Reading the interface of a minibinder against a carboxymuconolactone decarboxylase family protein

The starting design is a 71-residue minibinder that sets its second and third helices, and the loop between them, against a mostly helical surface. Its target is a carboxymuconolactone decarboxylase family protein from Alphaproteobacteria. Every verdict on binding comes from a computed assessment of the interface, and the structures too are predicted, not measured.

Target sequence: MSERLDYNRVAPAGAKALGGVYGYVMQSGLPVTLVTLVYLRVSQINNCAYCLDMHTRDLLKAGVKIEKLALVQAWAEAGNLFDERERAALAWAETVTRVAETNVPDDAYRAARRVFNERELVDLTIAISLMNAYNRMSISFRKTPQAVLESAA

Starting binder sequence: MTLAERLREYFEEGGYTNVEDDTIDSIVDKFEFFGVYDPDDDDYDDDDLDVMFRVARRYLPVRLRYLRRRR

This is the structural model for those sequences.
Amino acid sequence: MSERLDYNRVAPAGAKALGGVYGYVMQSGLPVTLVTLVYLRVSQINNCAYCLDMHTRDLLKAGVKIEKLALVQAWAEAGNLFDERERAALAWAETVTRVAETNVPDDAYRAARRVFNERELVDLTIAISLMNAYNRMSISFRKTPQAVLESAA
Amino acid sequence: MTLAERLREYFEEGGYTNVEDDTIDSIVDKFEFFGVYDPDDDDYDDDDLDVMFRVARRYLPVRLRYLRRRR
Repeated sequence: MSERLDYNRVAPAGAKALGGVYGYVMQSGLPVTLVTLVYLRVSQINNCAYCLDMHTRDLLKAGVKIEKLALVQAWAEAGNLFDERERAALAWAETVTRVAETNVPDDAYRAARRVFNERELVDLTIAISLMNAYNRMSISFRKTPQAVLESAA
Repeated sequence: MTLAERLREYFEEGGYTNVEDDTIDSIVDKFEFFGVYDPDDDDYDDDDLDVMFRVARRYLPVRLRYLRRRR
């Protein structure tokens, strides 16, 4: 697996603009672990190897147990392993990521609003959109996961 | 100074001592990935650095007892 283009070097101003959104989300008041779980779920849906590696390592470093990590892709069957806000955020992340298939229906919106206020839901949707963008950049330009680099050494 | 060295100084000044090098390196890797920091470009100002420091603090794995030493 070889990288195609280093997009951060080819278009640094564009990369910095996306980084500004990353900084906004990190300062939004949403809990970092909640956002990182959402990032992982988005990355699973989009099959982004680089982002899967990164977010998994981040969640382990944050103290999330391997059992919980393994069940993020199947959170709906995982009971109280995911709390109410985590379940709502993961459900929202799925329908927003699959927007072309789901059209983000009214019942999904109402379910999200029962848990998140207006600002929280908009910021969460920004976070979901951002990770979709990074998944697309990483996949399109074949960014090599750190785990793959280490296995080749 | 590298960003890793600046982060160590920032954390120490804030009372976060003994932050592991692996934690700092992970933060730097994320900032490079997300395009927040480019080690080959010094076109960021003090406001950019302040944002980086505030975001980096959000990644600390443990709230250390040493926070009270800043009082």

From the binder's helix 2, F33 and F34 reach into an aromatic and methionine-rich patch that includes the target's Y22, Y50, M54, M131 and Y134. Helix 3 lies along the target's M26, Q27 and V32. The binder's D22, K30, D40 and D48 form salt bridges with the target's K61, D58, R9 and K16, respectively. Each step makes one or more replacements in the binder and is compared with the running best, initially this design.

1. What happens when K30→A in helix 2, D40→A in the loop and Y59→Q in helix 3 are made together? The design is predicted to bind far worse. The alanines cannot make the salt bridges to the target's D58 and R9, and glutamine lacks the ring with which Y59 hydrogen-bonds to the target's Y22 and rests on M26 and V32. No reliable pose emerges, and the three effects cannot be separated.

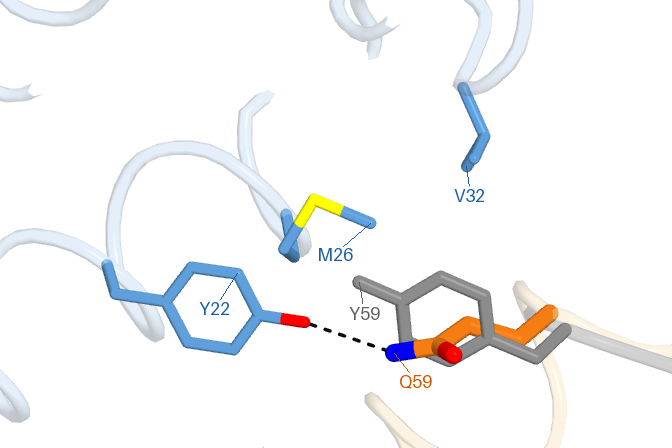
Y59→Q beside the target's Y22, M26 and V32, with the old side chain gray, the new one orange and target residues blue. Dashes in these pictures mark polar contacts in a single prediction; only those that persist from model to model count as bonds in the text.

2. How about F33→Y and F34→V in helix 2, with R54→K in helix 3? This combination ranks far lower. The phenylalanines both lean on the target's M54 and Y134, while the binder's R54 hydrogen-bonds to the target's Q27. Valine would fill much less space than a ring, but with three replacements and no dependable model of the complex, that is only a suspicion.

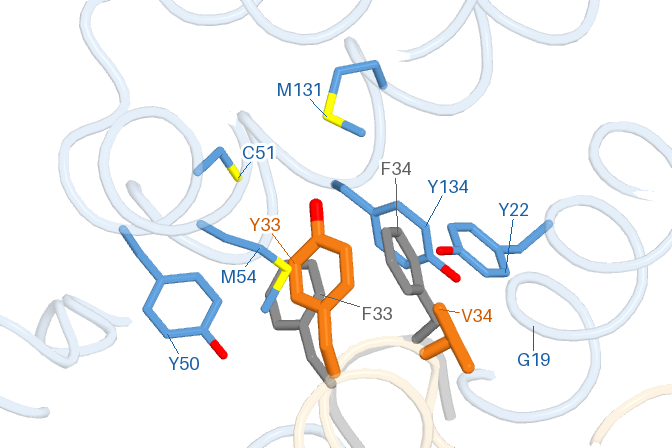
F33→Y and F34→V among the target's G19, Y22, Y50, C51, M54, M131 and Y134.

3. What does F34→R do by itself? It makes a much poorer predicted binder. F34 nestles among the target's Y22, M54, M131 and Y134, and its backbone hydrogen-bonds to G19 and Y134 there. The arginine variant has no convincing placement, plausibly because a flexible, charged side chain is costly to bury among rings and methionines.

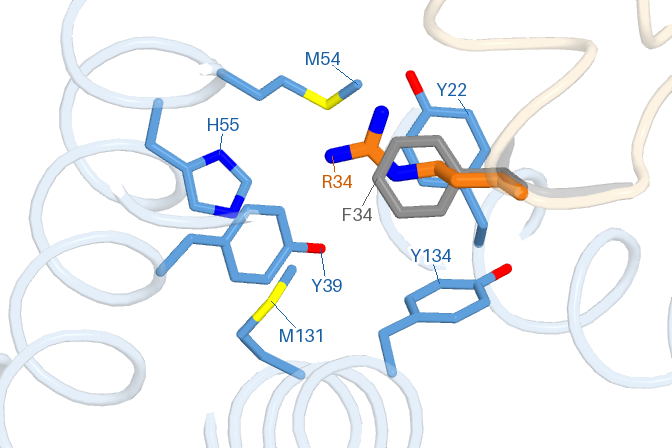
F34→R with the target's Y22, Y39, M54, H55, M131 and Y134.

4. And G35→I, in the loop just after helix 2? The design is predicted to bind worse. Glycine only grazes the target's N8, A15 and K16, whereas isoleucine settles against the target's Y22. But the binder's F31 loses that tyrosine, and its V36 shifts from the target's G19 and Y22 to N8 and A15. The added bulk seems to gain its contact by displacing its neighbours.

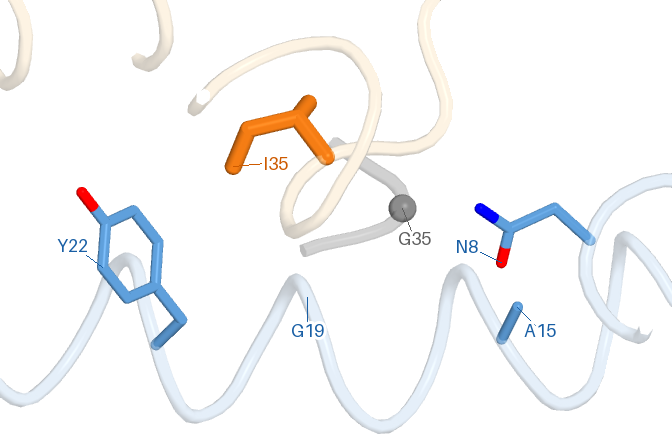
G35→I near the target's N8, A15, G19 and Y22.

5. Further along the loop, what comes of D38→E? It ranks lower. Aspartate just brushes the target's R9, and glutamate, with the same charge and one more methylene, just brushes the target's N8. Such faint contacts do not explain the difference.

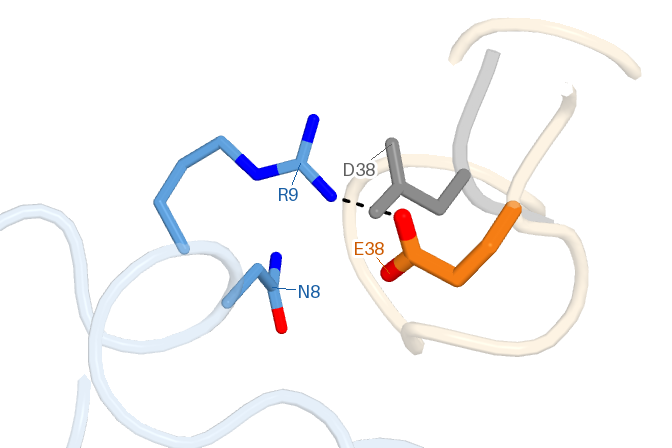
D38→E near the target's N8 and R9.

6. What does F33→Y do when it is the only replacement? The design ranks about level with the running best, which stays. The ring keeps the target's Y50, M54 and Y134 but loses C51 and K143. It gains hydrogen bonds to the target's S138 and Y134 backbone, and its own backbone bonds to the target's N8. Gains and losses may cancel, and this replacement alone does not account for step 2.

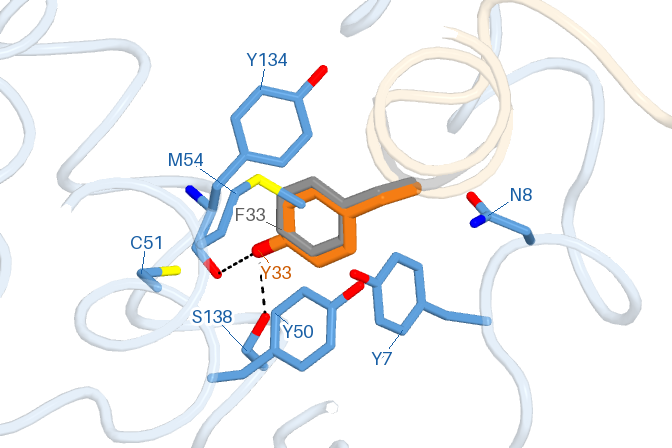
F33→Y with the target's Y7, N8, Y50, C51, M54, Y134 and S138.

7. Back at the neighbouring position, how does F34→L fare? It is predicted to bind far worse, and no trustworthy pose remains. Leucine is hydrophobic, but it lacks the broad, flat face that phenylalanine presents to the target's Y22, M54, M131 and Y134. Charge therefore need not be the whole story of step 3, since both variants lose the ring.

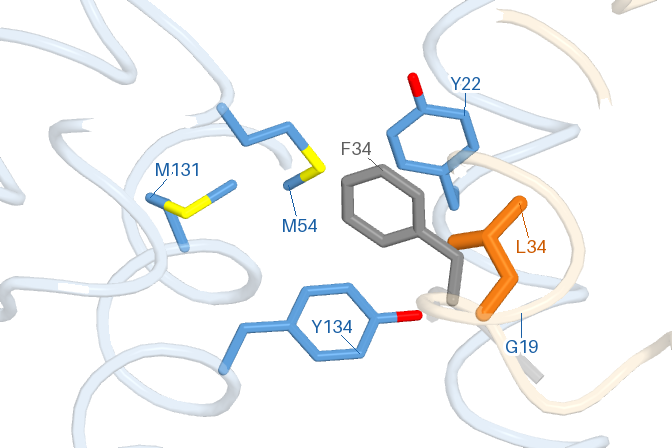
F34→L with the target's G19, Y22, M54, M131 and Y134.

8. Turning to helix 3, what follows from R58→G? The result is a poorer predicted binder. Arginine hydrogen-bonds to the backbone of the target's M26 and L30 and lies against V32. Glycine keeps only a glancing contact with that valine, and the binder's V55 loses the target's Q27. Losing a long hydrogen-bond donor is the likely cost, though glycine may also loosen the helix.

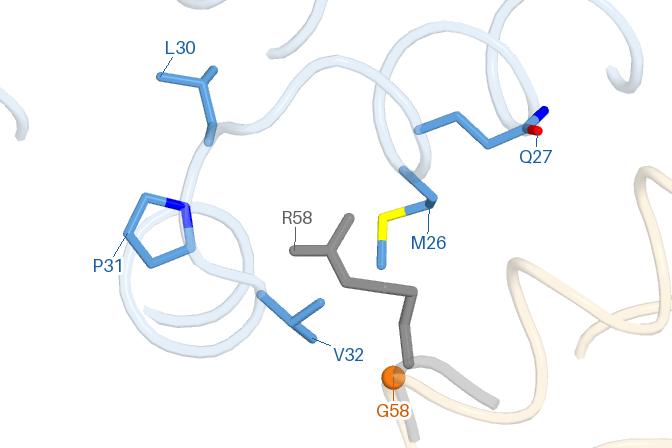
R58→G beside the target's M26, Q27, L30, P31 and V32.

9. One helical turn earlier, what about R54→M? This design ranks lower. The binder's arginine hydrogen-bonds to the target's Q27, which methionine scarcely reaches. Methionine is long but cannot donate a side-chain hydrogen bond, so the polar tip appears to be what matters here.

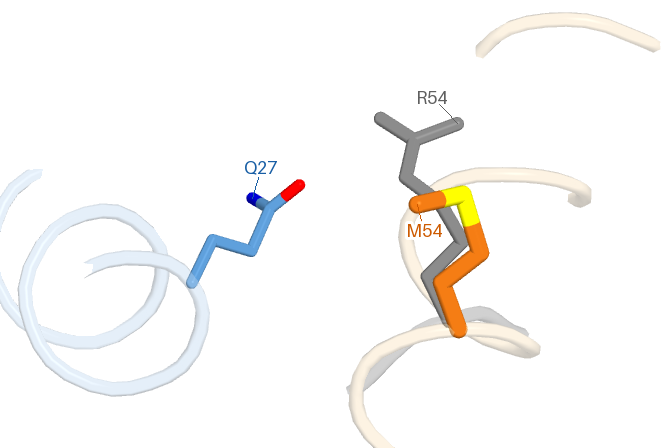
R54→M beside the target's Q27.

10. What if the binder's position 58 changes charge, with R58→D? Predicted binding is much worse, with no credible pose. Backbone carbonyls, such as those of the target's M26 and L30, need donors, and aspartate offers a short side chain with acceptors. That mismatch may be why it does more harm than glycine, which merely removes the donor.

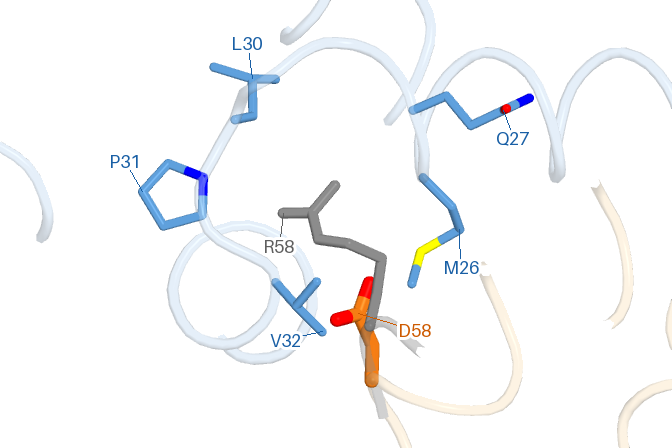
R58→D beside the target's M26, Q27, L30, P31 and V32.

11. What is the effect of L7→I in helix 1? The design is predicted to bind worse. Neither residue keeps any contact with the target, yet the binder's V55 loses the target's Q27. A β-branched side chain might shift the packing within the binder, but the contacts give no direct explanation.

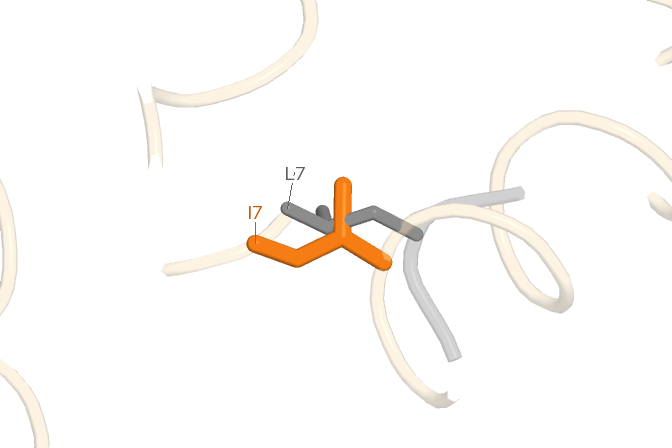
L7→I, with no target residue near enough to be drawn.

12. How does E32→D in helix 2 turn out? It is a poorer predicted binder. Both residues hydrogen-bond to the target's N8 through their backbone, so the contacts leave this unexplained. Aspartate generally suits helices less well than glutamate, which could matter just ahead of the binder's F33 and F34.

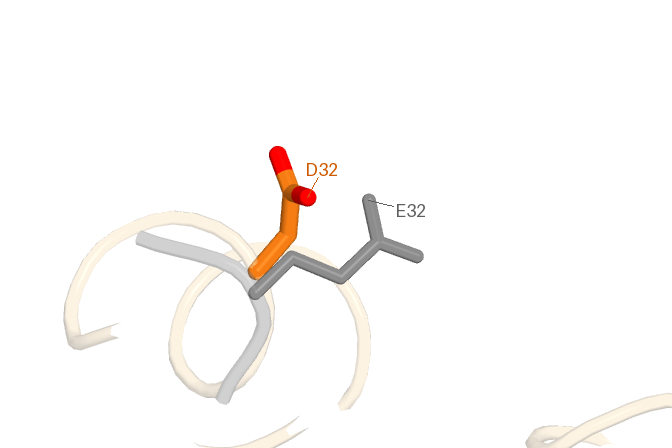
E32→D, with no target residue close enough to appear.

13. What about the reverse exchange in helix 3, D48→E? The design is predicted to bind better, and E48 is carried into the new running best. Both acids form a salt bridge with the target's K16, so no new partner explains the gain. Glutamate's extra reach may ease that pairing, or its greater liking for helices may help.

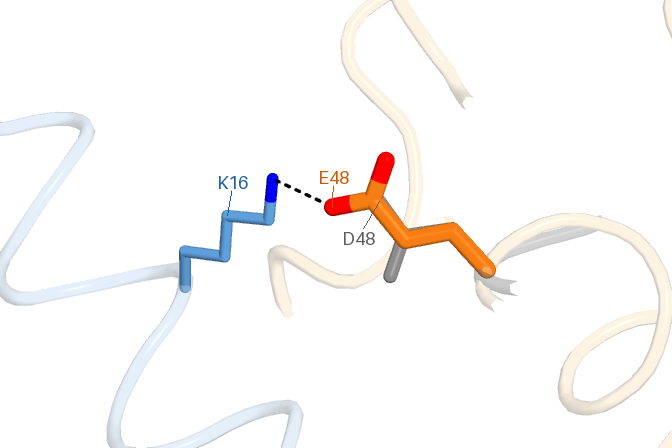
D48→E beside the target's K16.

14. Returning to helix 2, where does F33→L leave the design? It ranks far lower. In the running best, F33 lies against the target's Y50, M54, Y134 and K143, while the leucine variant cannot be placed with confidence. Since tyrosine is tolerated here, the position seems to need an aromatic ring, beyond simple hydrophobicity.

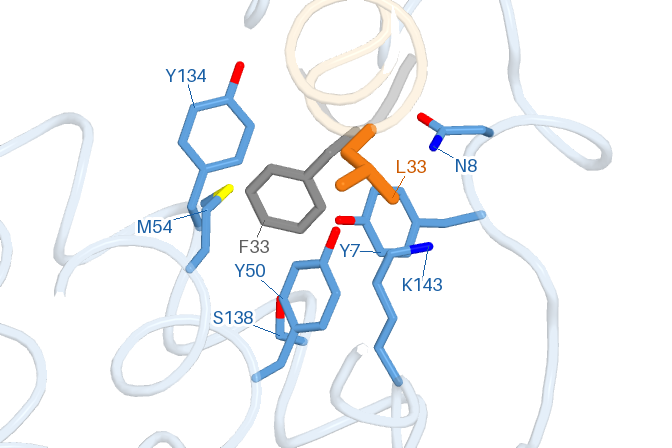
F33→L with the target's Y7, N8, Y50, M54, Y134, S138 and K143.

15. Next door, what does F34→Y bring? It gives a better predicted binder, and Y34 joins the running best. Tyrosine keeps the packing against the target's Y22, M54, M131 and Y134 and the backbone hydrogen bonds to G19 and Y134, while the binder's K30 slips off the target's M54. The hydroxyl makes no evident new bond, so the contacts do not explain the gain. Still, keeping the ring sets tyrosine apart from arginine, leucine and valine.

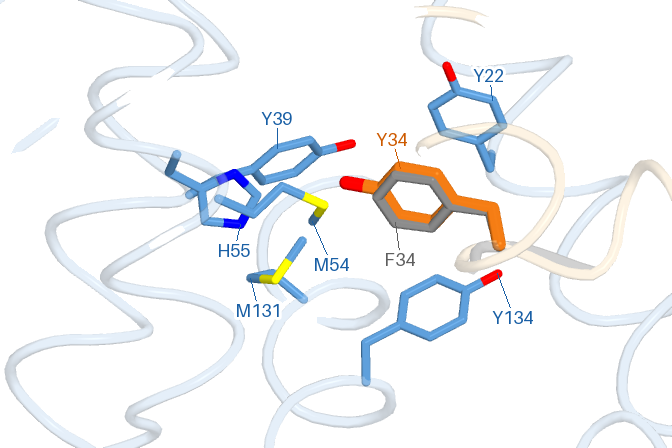
F34→Y with the target's Y22, Y39, M54, H55, M131 and Y134.

16. What happens with the charge reversal E9→R in helix 1? Predicted binding is essentially unchanged, and the replacement is not kept. Neither side chain has a lasting contact with the target, so the interface probably feels little of the charge at this position.

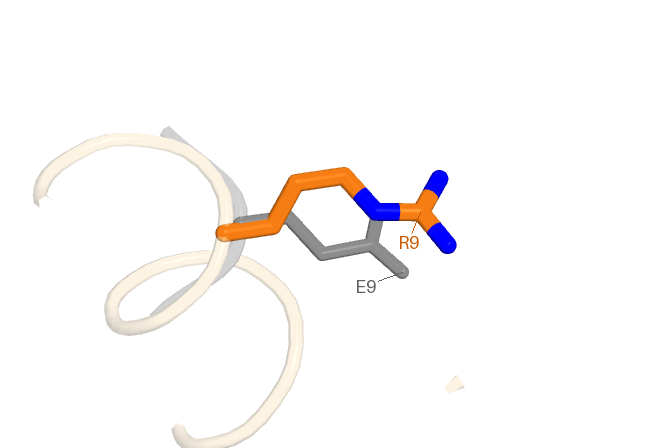
E9→R, with no target residue within drawing range.

17. What do L49→Y, V55→I and P61→R, all in helix 3, do together? The design ranks higher, and all three enter the running best. The binder's I55 keeps the target's Y22 and M26 but lets go of Q27, and its positions 49 and 61 have no steady target contact before or after. Further along, the binder's V62 now meets the target's V32 and A62, and its R63 hydrogen-bonds to the backbone of the target's K61. Removing a helix-breaking proline could let this stretch lie against the target, but no replacement is tested alone, so none can take the credit.

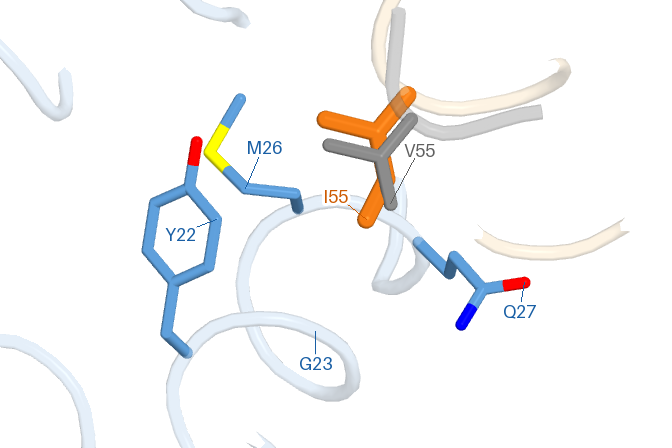
V55→I beside the target's Y22, G23, M26 and Q27.

18. How does L7→I in helix 1 behave in this running best? It ranks about the same and is not retained. Again, neither residue holds a contact with the target. The penalty of step 11 does not recur, so it may have depended on the rest of that sequence.

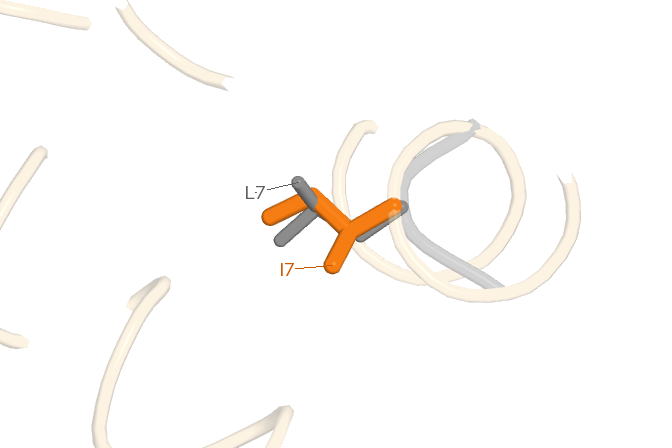
L7→I, with no target residue close enough to show.

19. And Y16→H, in the loop after helix 1? The design is predicted to bind about as well as the running best, so tyrosine stays. Neither ring makes a steady contact with the target, which fits the lack of effect.

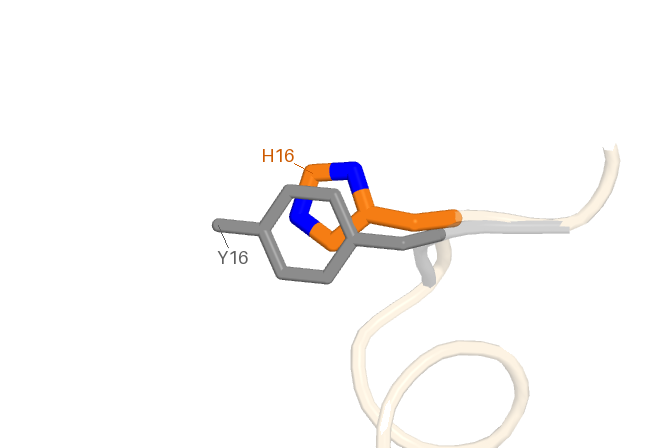
Y16→H, with no target residue near enough to be included.

The best design overall comes from step 17 and carries F34→Y, D48→E, L49→Y, V55→I and P61→R. It is predicted to bind far better than the starting design, and its interface is modelled with confidence.

Final binder sequence: MTLAERLREYFEEGGYTNVEDDTIDSIVDKFEFYGVYDPDDDDYDDDEYDVMFRIARRYLRVRLRYLRRRR

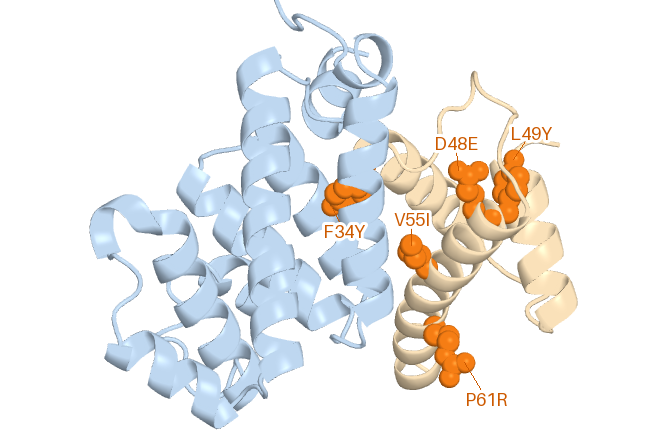
The whole final complex, with the target pale blue, the binder pale orange and the side chains that differ from the start as orange spheres.

What, then, does this target want? Above all, the predictions favor aromatic rings at binder positions 33 and 34, facing the patch formed by the target's Y22, Y50, M54, M131 and Y134. Phenylalanine and tyrosine serve about equally at 33, and tyrosine is preferred at 34. They also favor long hydrogen-bond donors on helix 3, with the binder's R54 reaching the target's Q27 and its R58 reaching the backbone of the target's M26 and L30, and glutamate at binder position 48 opposite the target's K16.

In the best model, the binder's I55, Y59, V62 and Y66 lay hydrophobic and aromatic side chains along a proline-free helix 3, covering the target's Y22, M26, V32, A62 and G63. Salt bridges from the binder's D22, K30 and D40 complete the interface. None of these features is tested singly, so their individual worth is less certain.

The predictions disfavor leucine in place of either ring, arginine at binder position 34, and methionine at 54. They likewise count against glycine and especially aspartate at binder position 58, and isoleucine in place of G35. Even exchanges between acids deserve care, since the models prefer glutamate at binder position 32 but aspartate at 38.